The target is a bacterial thiol reductase thioredoxin: MPMMSLLKYLEGRMSSIKIIHCTSSSCGVCTSLTPKLSKLSEGLGIDYEEVDVTVSNSEAIKYRVLSAPTILLMVEGKEYLRENGYISLDKFKDKILRVKSLMDE

The starting binder is a nanobody, numbered sequentially along its chain: QVQLVESGGGLVQPGGSLRLSCVDSRSISSIYSGNWYRQAPGKERELVAALYSGQPPQYADSVKGRFTISRDNAKNTVYLQMRDLKPEDTAVYYCNLNEPGEGPDGPWGQGTQVTVSS

A model of the two together, with the target as the first chain:
Amino acid sequence: MPMMSLLKYLEGRMSSIKIIHCTSSSCGVCTSLTPKLSKLSEGLGIDYEEVDVTVSNSEAIKYRVLSAPTILLMVEGKEYLRENGYISLDKFKDKILRVKSLMDE
Amino acid sequence: QVQLVESGGGLVQPGGSLRLSCVDSRSISSIYSGNWYRQAPGKERELVAALYSGQPPQYADSVKGRFTISRDNAKNTVYLQMRDLKPEDTAVYYCNLNEPGEGPDGPWGQGTQVTVSS
Repeated sequence: MPMMSLLKYLEGRMSSIKIIHCTSSSCGVCTSLTPKLSKLSEGLGIDYEEVDVTVSNSEAIKYRVLSAPTILLMVEGKEYLRENGYISLDKFKDKILRVKSLMDE
Repeated sequence: QVQLVESGGGLVQPGGSLRLSCVDSRSISSIYSGNWYRQAPGKERELVAALYSGQPPQYADSVKGRFTISRDNAKNTVYLQMRDLKPEDTAVYYCNLNEPGEGPDGPWGQGTQVTVSS
């Protein structure tokens, strides 16, 4: 196996869990969630991305999101769970830790 | 063969009501998500309603207050109750049902035509 192909494979597996925070310009709650989610993702060593679904209809369709805030847990590019409306970050963290533990095996 | 079946469409007058049904005969073990899309001639397909496990339903602004998405887990069925229908709701309606970890690329059914005209 060429060294470059092995490195690309390993990079794919290392960045396989991501939080996507779907926001809107009219979402007051999103402003308070952003720092909490960013801190959570940093503490867990996983990727974090924000997407404004009111600016782009294509992003709203891509993630199947009709309102903000919506948080997606993506694993290897596929959605495993989401939270919208009232969001319990403690319960969300527990779910991430479970997924992350299974992937480390 | 296509495993998603949409039904319940038809011709209705403005202000009328229809209930669409979406059944996935592939015998999924649990419904993670149910989504309804519509596509009018010459337009792109758009998401109109979404229902995810453990979450409140979500709607496009154009249908809020008029459409209601729901599910019956015993029947592996997702419904779209449409009320106060308008000519701009005329489209072919498609559904999509997914298990956890499935992508949005699940198979499309034939759709069900909704026509709203006086």

All structures and binding effects here are inferred by computation, not observed in experiments.

How does changing the binder's Tyr52 to Leu alter recognition of the target? This CDR2 tyrosine lies against target Arg64 and Arg82 and hydrogen-bonds to the latter. Predicted recognition worsens sharply. The candidate has no dependable modelled placement, so any reason is tentative, but leucine may fit poorly beside the arginines.

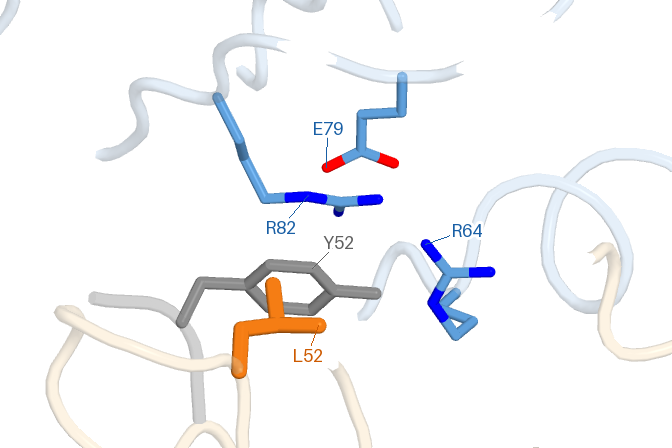
Binder Tyr52 to Leu, with the old side chain gray, the new one orange, and target Arg64, Glu79 and Arg82 blue. Dashes in these pictures mark polar contacts in a single prediction; the discussion ignores those that don't recur across predictions.

Would modelled binding suffer on changing the binder's Tyr52 to Arg, beside those same target arginines? Yes, it is predicted to suffer badly. No reliable arrangement emerges, and repulsion between the added positive charge and target Arg64 and Arg82 is a plausible cause.

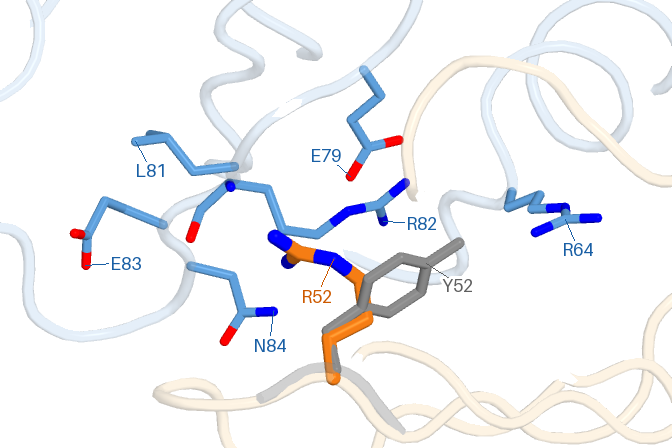
Binder Tyr52 to Arg, overlaid on the parent's pose near target Arg64, Glu79 and Arg82.

Is the binder expected to bind better with Ser30 to Asn, Asn98 to Gly, Gly103 to Phe and Pro104 to Asp? Of these, only Pro104 in CDR3 has a steady partner, target Arg64, which it touches and hydrogen-bonds through its backbone. No, predicted binding is worse. The new contacts are uncertain. Losing proline may loosen the loop, but no single replacement can be blamed.

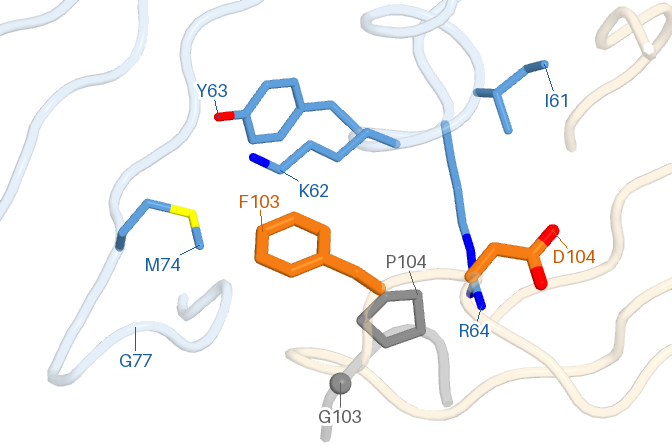
Binder Pro104 to Asp and Gly103 to Phe, near target Ile61, Lys62, Tyr63 and Arg64.

How do Asn35 to Asp, Tyr52 to Arg, Pro100 to Phe and Pro104 to Trp change the binder's computed affinity? Asn35, Tyr52 and Pro104 all rest against target Arg64, while Pro100 grazes target Glu79 and Tyr80. Predicted affinity falls steeply. The complex cannot be modelled with confidence. Arginine at position 52 is already damaging alone and may account for much of this.

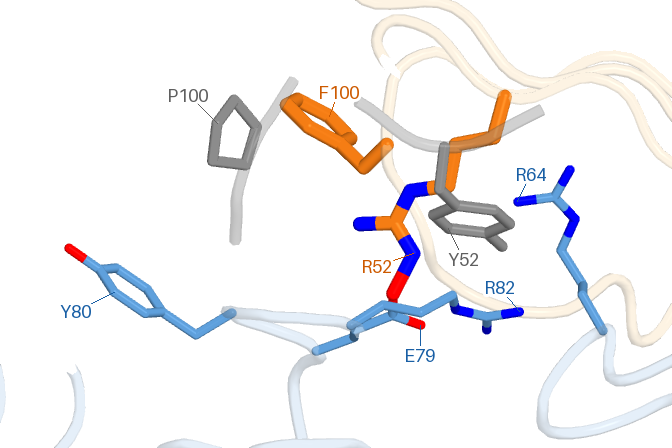
Binder Tyr52 to Arg and Pro100 to Phe, with target Arg64, Glu79, Tyr80 and Arg82.

Which way does binding move with Tyr52 to Val, which takes the binder's ring away from target Arg64 and Arg82? Predicted binding stays about level, and the parent is kept. Valine still touches target Arg82. Binder Gln55 loses its bond to the target's Asn84 backbone, and binder Pro104 shifts its packing from target Arg64 to Lys62. The ring seems dispensable, and branching close to the backbone may fit better than leucine's shape.

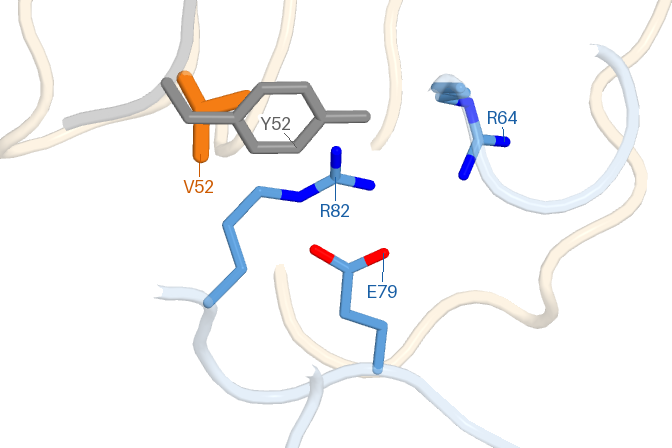
Binder Tyr52 to Val, with target Arg64, Glu79 and Arg82.

How does Ser30 to Asn alone alter recognition? This serine in the binder's CDR1 has no lasting contact with the target. Predicted recognition improves, and the candidate becomes the parent. Asparagine finds no steady partner either, so the contacts do not explain the gain.

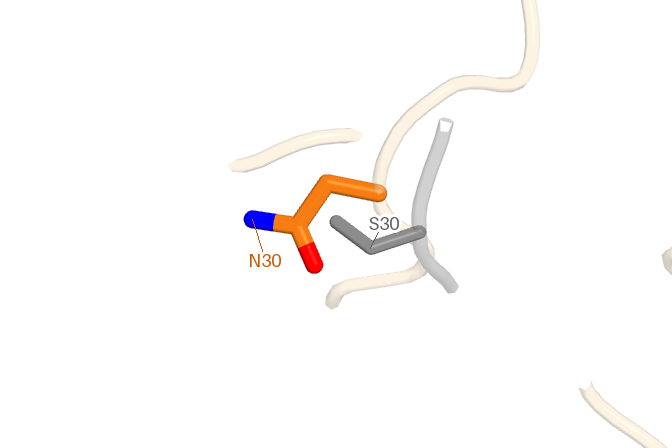
Binder Ser30 to Asn, with no target residue near enough to draw.

Would modelled binding suffer with Tyr32 to Trp, Gln55 to Arg, Gln58 to Met and Gly101 to Met in the binder? Tyr32, Gln55 and Gly101 hydrogen-bond along the target strand from Glu79 to Asn84, and Gln58 bonds to target Ser67. Yes, a severe loss is predicted. No trustworthy pose remains, probably because several polar contacts are disturbed at once while bulk is added.

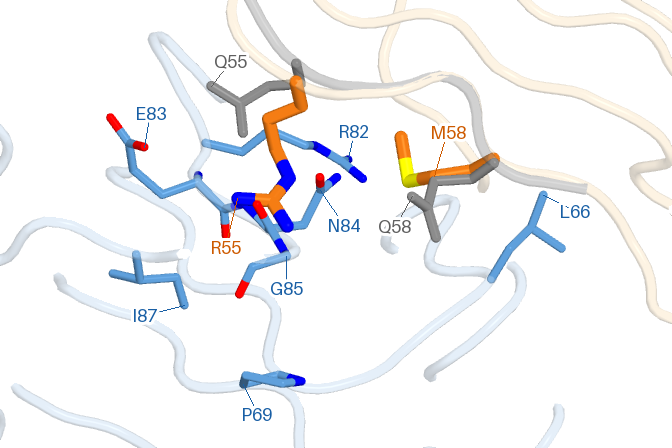
Binder Gln55 to Arg and Gln58 to Met, overlaid on the parent's pose near target Leu66, Arg82, Glu83 and Asn84.

Is the binder predicted to do better with Asn35 to Asp, Gln55 to Arg, Tyr59 to Ile and Pro100 to Lys? Gln55 hydrogen-bonds to the backbone of target Arg82 and Asn84, while the others only brush the target. No, computed binding is far worse. The placement is uncertain, but arginine may be unable to copy the glutamine amide, which both donates and accepts hydrogen bonds. That replacement is not tested alone.

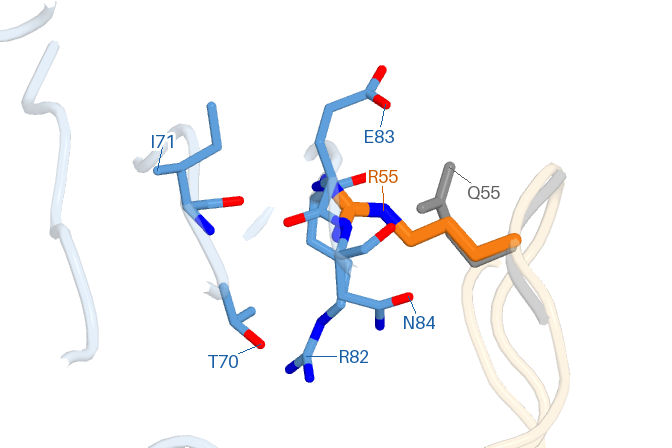
Binder Gln55 to Arg, overlaid on the parent's pose near target Arg82, Glu83 and Asn84.

How does Tyr52 to Glu change computed affinity? In this parent, the binder's tyrosine hydrogen-bonds to target Arg64 and Arg82. Expected affinity drops. Glutamate forms a salt bridge with target Arg64 and touches Arg82, but it also approaches the negative target Glu79, and binder Tyr32 loses its hold on that residue. Repulsion and the disturbed neighbour probably outweigh the salt bridge.

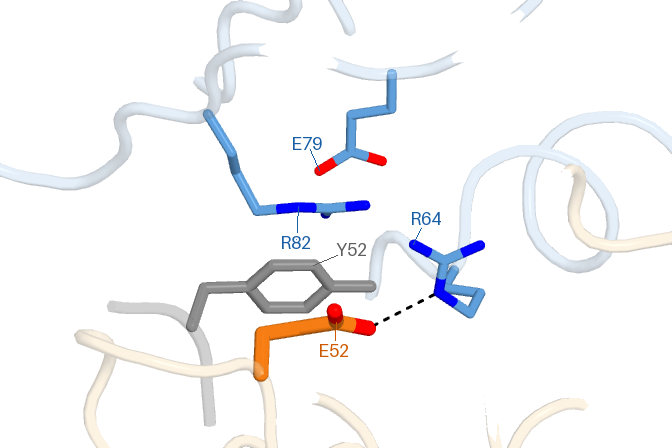
Binder Tyr52 to Glu, with target Arg64, Glu79 and Arg82.

In which direction does binding go with Tyr52 to Asp, a shorter acid where the binder meets target Arg64 and Arg82? The prediction is steeply downward. No convincing complex is found. Aspartate may bring the same conflict with target Glu79 while lacking glutamate's reach toward Arg64.

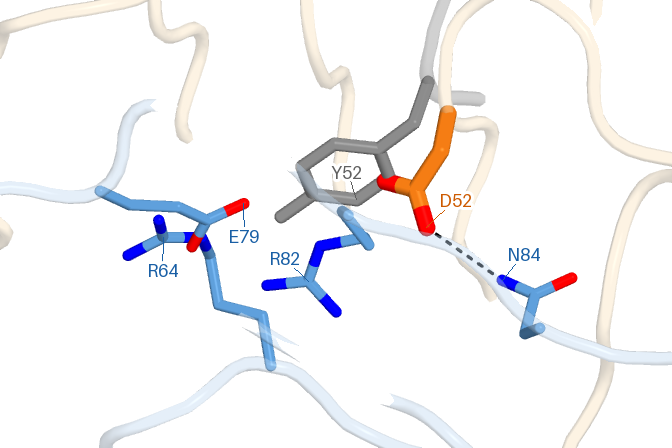
Binder Tyr52 to Asp, with target Arg64, Glu79, Arg82 and Asn84.

What does Pro56 to Ile do to recognition? This proline in the binder's CDR2 just grazes target Asn84. Modelled recognition worsens. Isoleucine makes no steady contact, and the rigid proline may help position the binder's nearby Gln55 and Gln58.

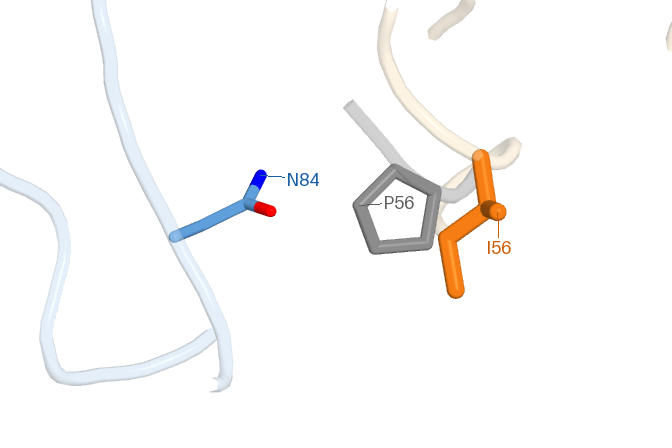
Binder Pro56 to Ile, beside target Asn84.

Would computed binding suffer with Tyr32 to Phe, Asn35 to Tyr, Tyr52 to Glu and Gln55 to Gly in the binder? Tyr32 and Gln55 bond to the target strand, Tyr52 bonds to both target arginines, and Asn35 skims target Arg64. Yes, predicted binding weakens. The pose is unresolved. Removing the Tyr32 hydroxyl and Gln55 amide probably costs hydrogen bonds, and Glu52 is unfavourable even alone.

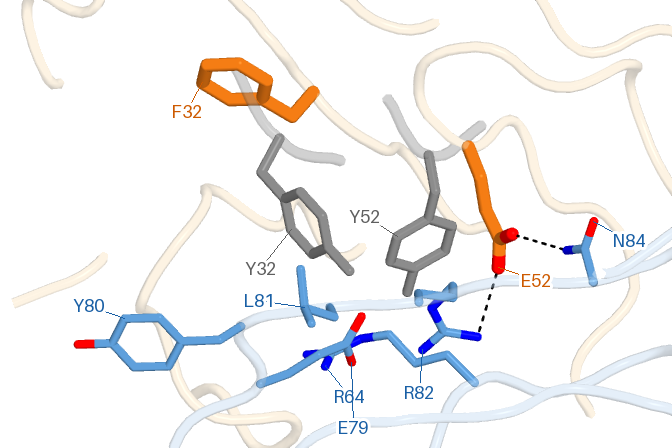
Binder Tyr52 to Glu and Tyr32 to Phe, with target Arg64, Glu79, Tyr80, Leu81 and Arg82.

Is the binder expected to bind better with Asp105 to Asn, at a CDR3 position with no steady target partner? No, it is predicted to bind worse. Asparagine also lacks a partner, and binder Glu44 gains a hydrogen bond to target Asn57, so the contacts leave the loss unexplained.

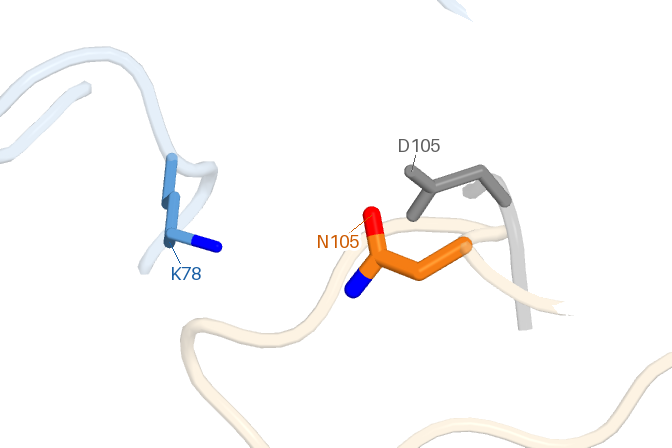
Binder Asp105 to Asn, near target Lys78.

How does Ala50 to Asn change modelled affinity? This alanine in the binder's CDR2 lightly touches target Leu66. Predicted affinity rises, and the replacement joins Asn30 in the parent. The new amide hydrogen-bonds to the backbone of target Arg64, and binder Pro56 settles against target Asn84. A small polar side chain apparently uses a bonding opportunity that a methyl group cannot.

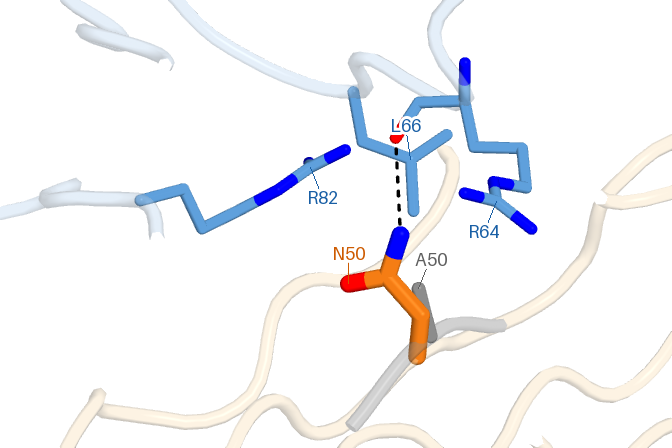
Binder Ala50 to Asn, with target Arg64, Leu66 and Arg82.

Which way does binding shift with Pro56 to Lys, Asn98 to Ile, Gly101 to Arg and Gly103 to Ser in the binder? Pro56 rests on target Asn84, Gly101 pairs backbone to backbone with target Glu79, and the other two skim target Arg64. Computed binding goes down. Ile98 now meets target Arg64 and Arg101 bonds to target Tyr80, but the old contacts at positions 56 and 101 vanish, and binder Tyr32 and Gln55 lose some packing. The gains seem not to repay a looser grip on the strand.

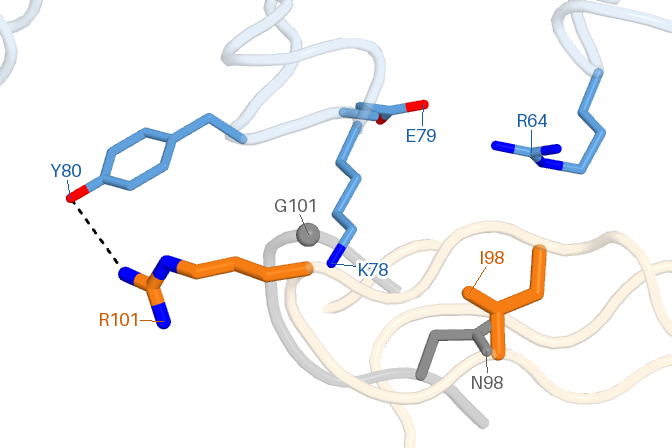
Binder Gly101 to Arg and Asn98 to Ile, with target Arg64, Lys78, Glu79 and Tyr80.

How does Tyr59 to Thr alter recognition? This residue in the binder's CDR2 makes only glancing contact with target Leu66. Predicted recognition is essentially unchanged, and the parent stays. Threonine touches that leucine just as lightly, suggesting the ring contributes little.

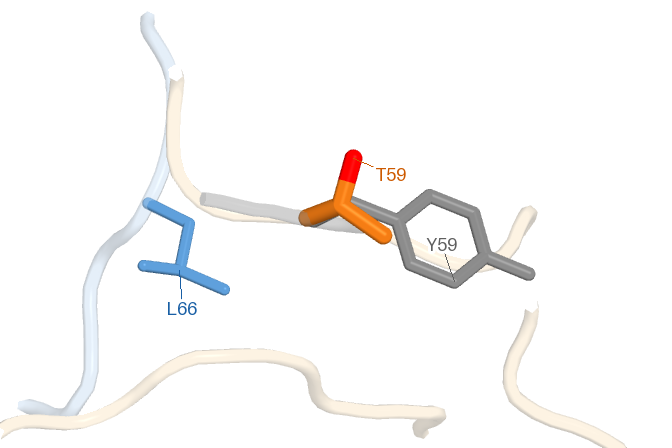
Binder Tyr59 to Thr, beside target Leu66.

Would predicted binding suffer with Pro100 to Ile, where the binder's CDR3 brushes target Glu79 and Tyr80? Yes, it is expected to. Isoleucine leans on target Tyr80, but binder Tyr32 loses its packing against target Tyr80 and Leu81 and its bond to the Arg82 backbone. The new contact seems to come at that tyrosine's expense.

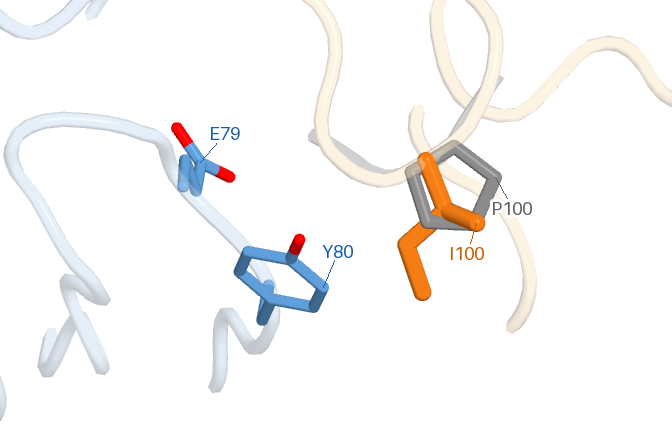
Binder Pro100 to Ile, with target Glu79 and Tyr80.

Is the binder predicted to bind better with Tyr52 to Thr? In the current parent, the tyrosine touches and hydrogen-bonds to target Arg82. Yes, computed binding is better, and this candidate becomes the parent. Threonine stays against target Arg82, binder Pro56 and Gln58 gain hydrogen bonds to target Asn84 and Leu66 respectively, and binder Asn35 closes on target Arg64. That arginine loses its bond from binder Asn50 and its packing with binder Pro104. As with valine, a compact side chain branched near the backbone seems to fit, and the hydroxyl may suit the polar surroundings, though the two are tried in different parents.

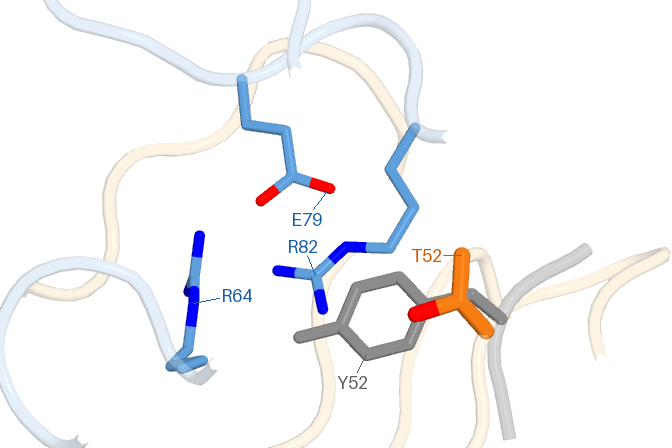
Binder Tyr52 to Thr, with target Arg64, Glu79 and Arg82.

How do Tyr59 to Leu, Asn98 to Gly, Pro100 to Ile and Gly103 to Ile change the binder's computed affinity? The old contacts are all faint: Tyr59 with target Leu66, Pro100 with target Glu79, Asn98 with target Arg64, and Gly103 with target Arg64 and Lys78. Predicted affinity rises, and all four are kept. Ile100 lies against target Tyr80, Ile103 against target Arg64, and binder Gln58 gains a bond to target Asn84. Leu59 remains marginal and Gly98 has no steady contact. Since Ile100 alone is unfavourable in an earlier parent, its effect probably depends on the accompanying replacements or on Thr52.

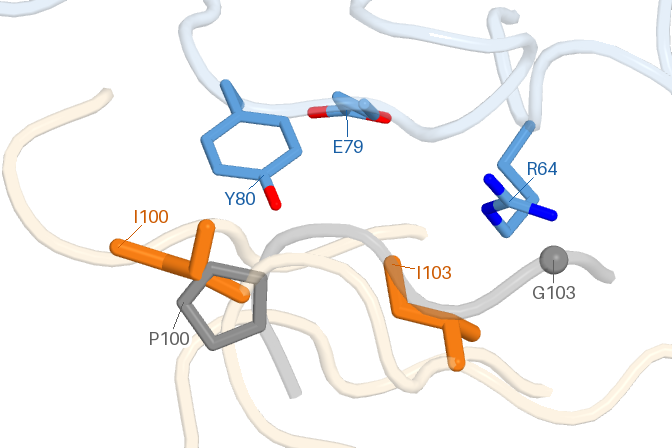
Binder Gly103 to Ile and Pro100 to Ile, with the old binder overlaid on the new pose near target Arg64, Glu79 and Tyr80.

This last candidate is the best overall, predicted to bind far better than the starting nanobody, with a confidently modelled interface. It carries Asn30, Asn50, Thr52, Leu59, Gly98, Ile100 and Ile103: QVQLVESGGGLVQPGGSLRLSCVDSRSISNIYSGNWYRQAPGKERELVANLTSGQPPQLADSVKGRFTISRDNAKNTVYLQMRDLKPEDTAVYYCNLGEIGEIPDGPWGQGTQVTVSS

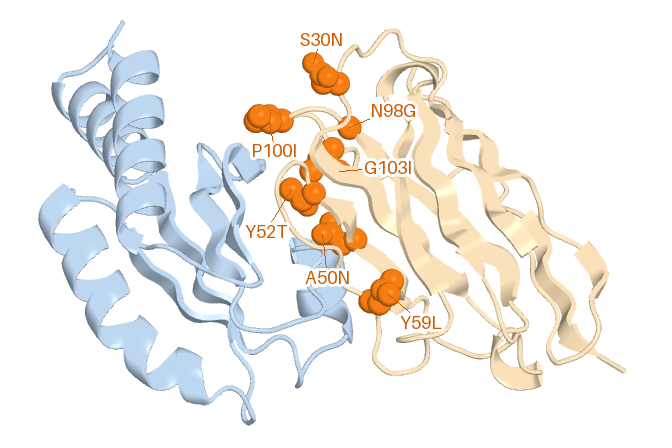
The whole final complex, with the target pale blue, the binder pale orange, and side chains that differ from the start as orange spheres.

The predictions favor a binder that hydrogen-bonds along the target strand from Glu79 to Asn84. Binder Tyr32 reaches target Glu79 and the Arg82 backbone, binder Gly101 pairs with the Glu79 backbone, and binder Gln55 and Pro56 hold the Asn84 end. Amides also suit binder position 58, which links target Asn84 with Leu66, Ser67 and Thr70, and position 50, which finally bonds to target Arg82. Packing completes the site, with binder Asn35, Leu47 and Ile103 against target Arg64, and binder Ile100 against target Tyr80, although the isoleucines are supported only in combination.

At binder position 52, the predictions favor threonine, tolerate valine or tyrosine, and disfavor leucine and every charged residue tried, perhaps because target charges of both signs lie close by. They also prefer Asn30 and Asp105 in the binder, for reasons the contacts do not reveal. Above all, they argue against adding a side-chain contact at the cost of the binder's hold on the target strand.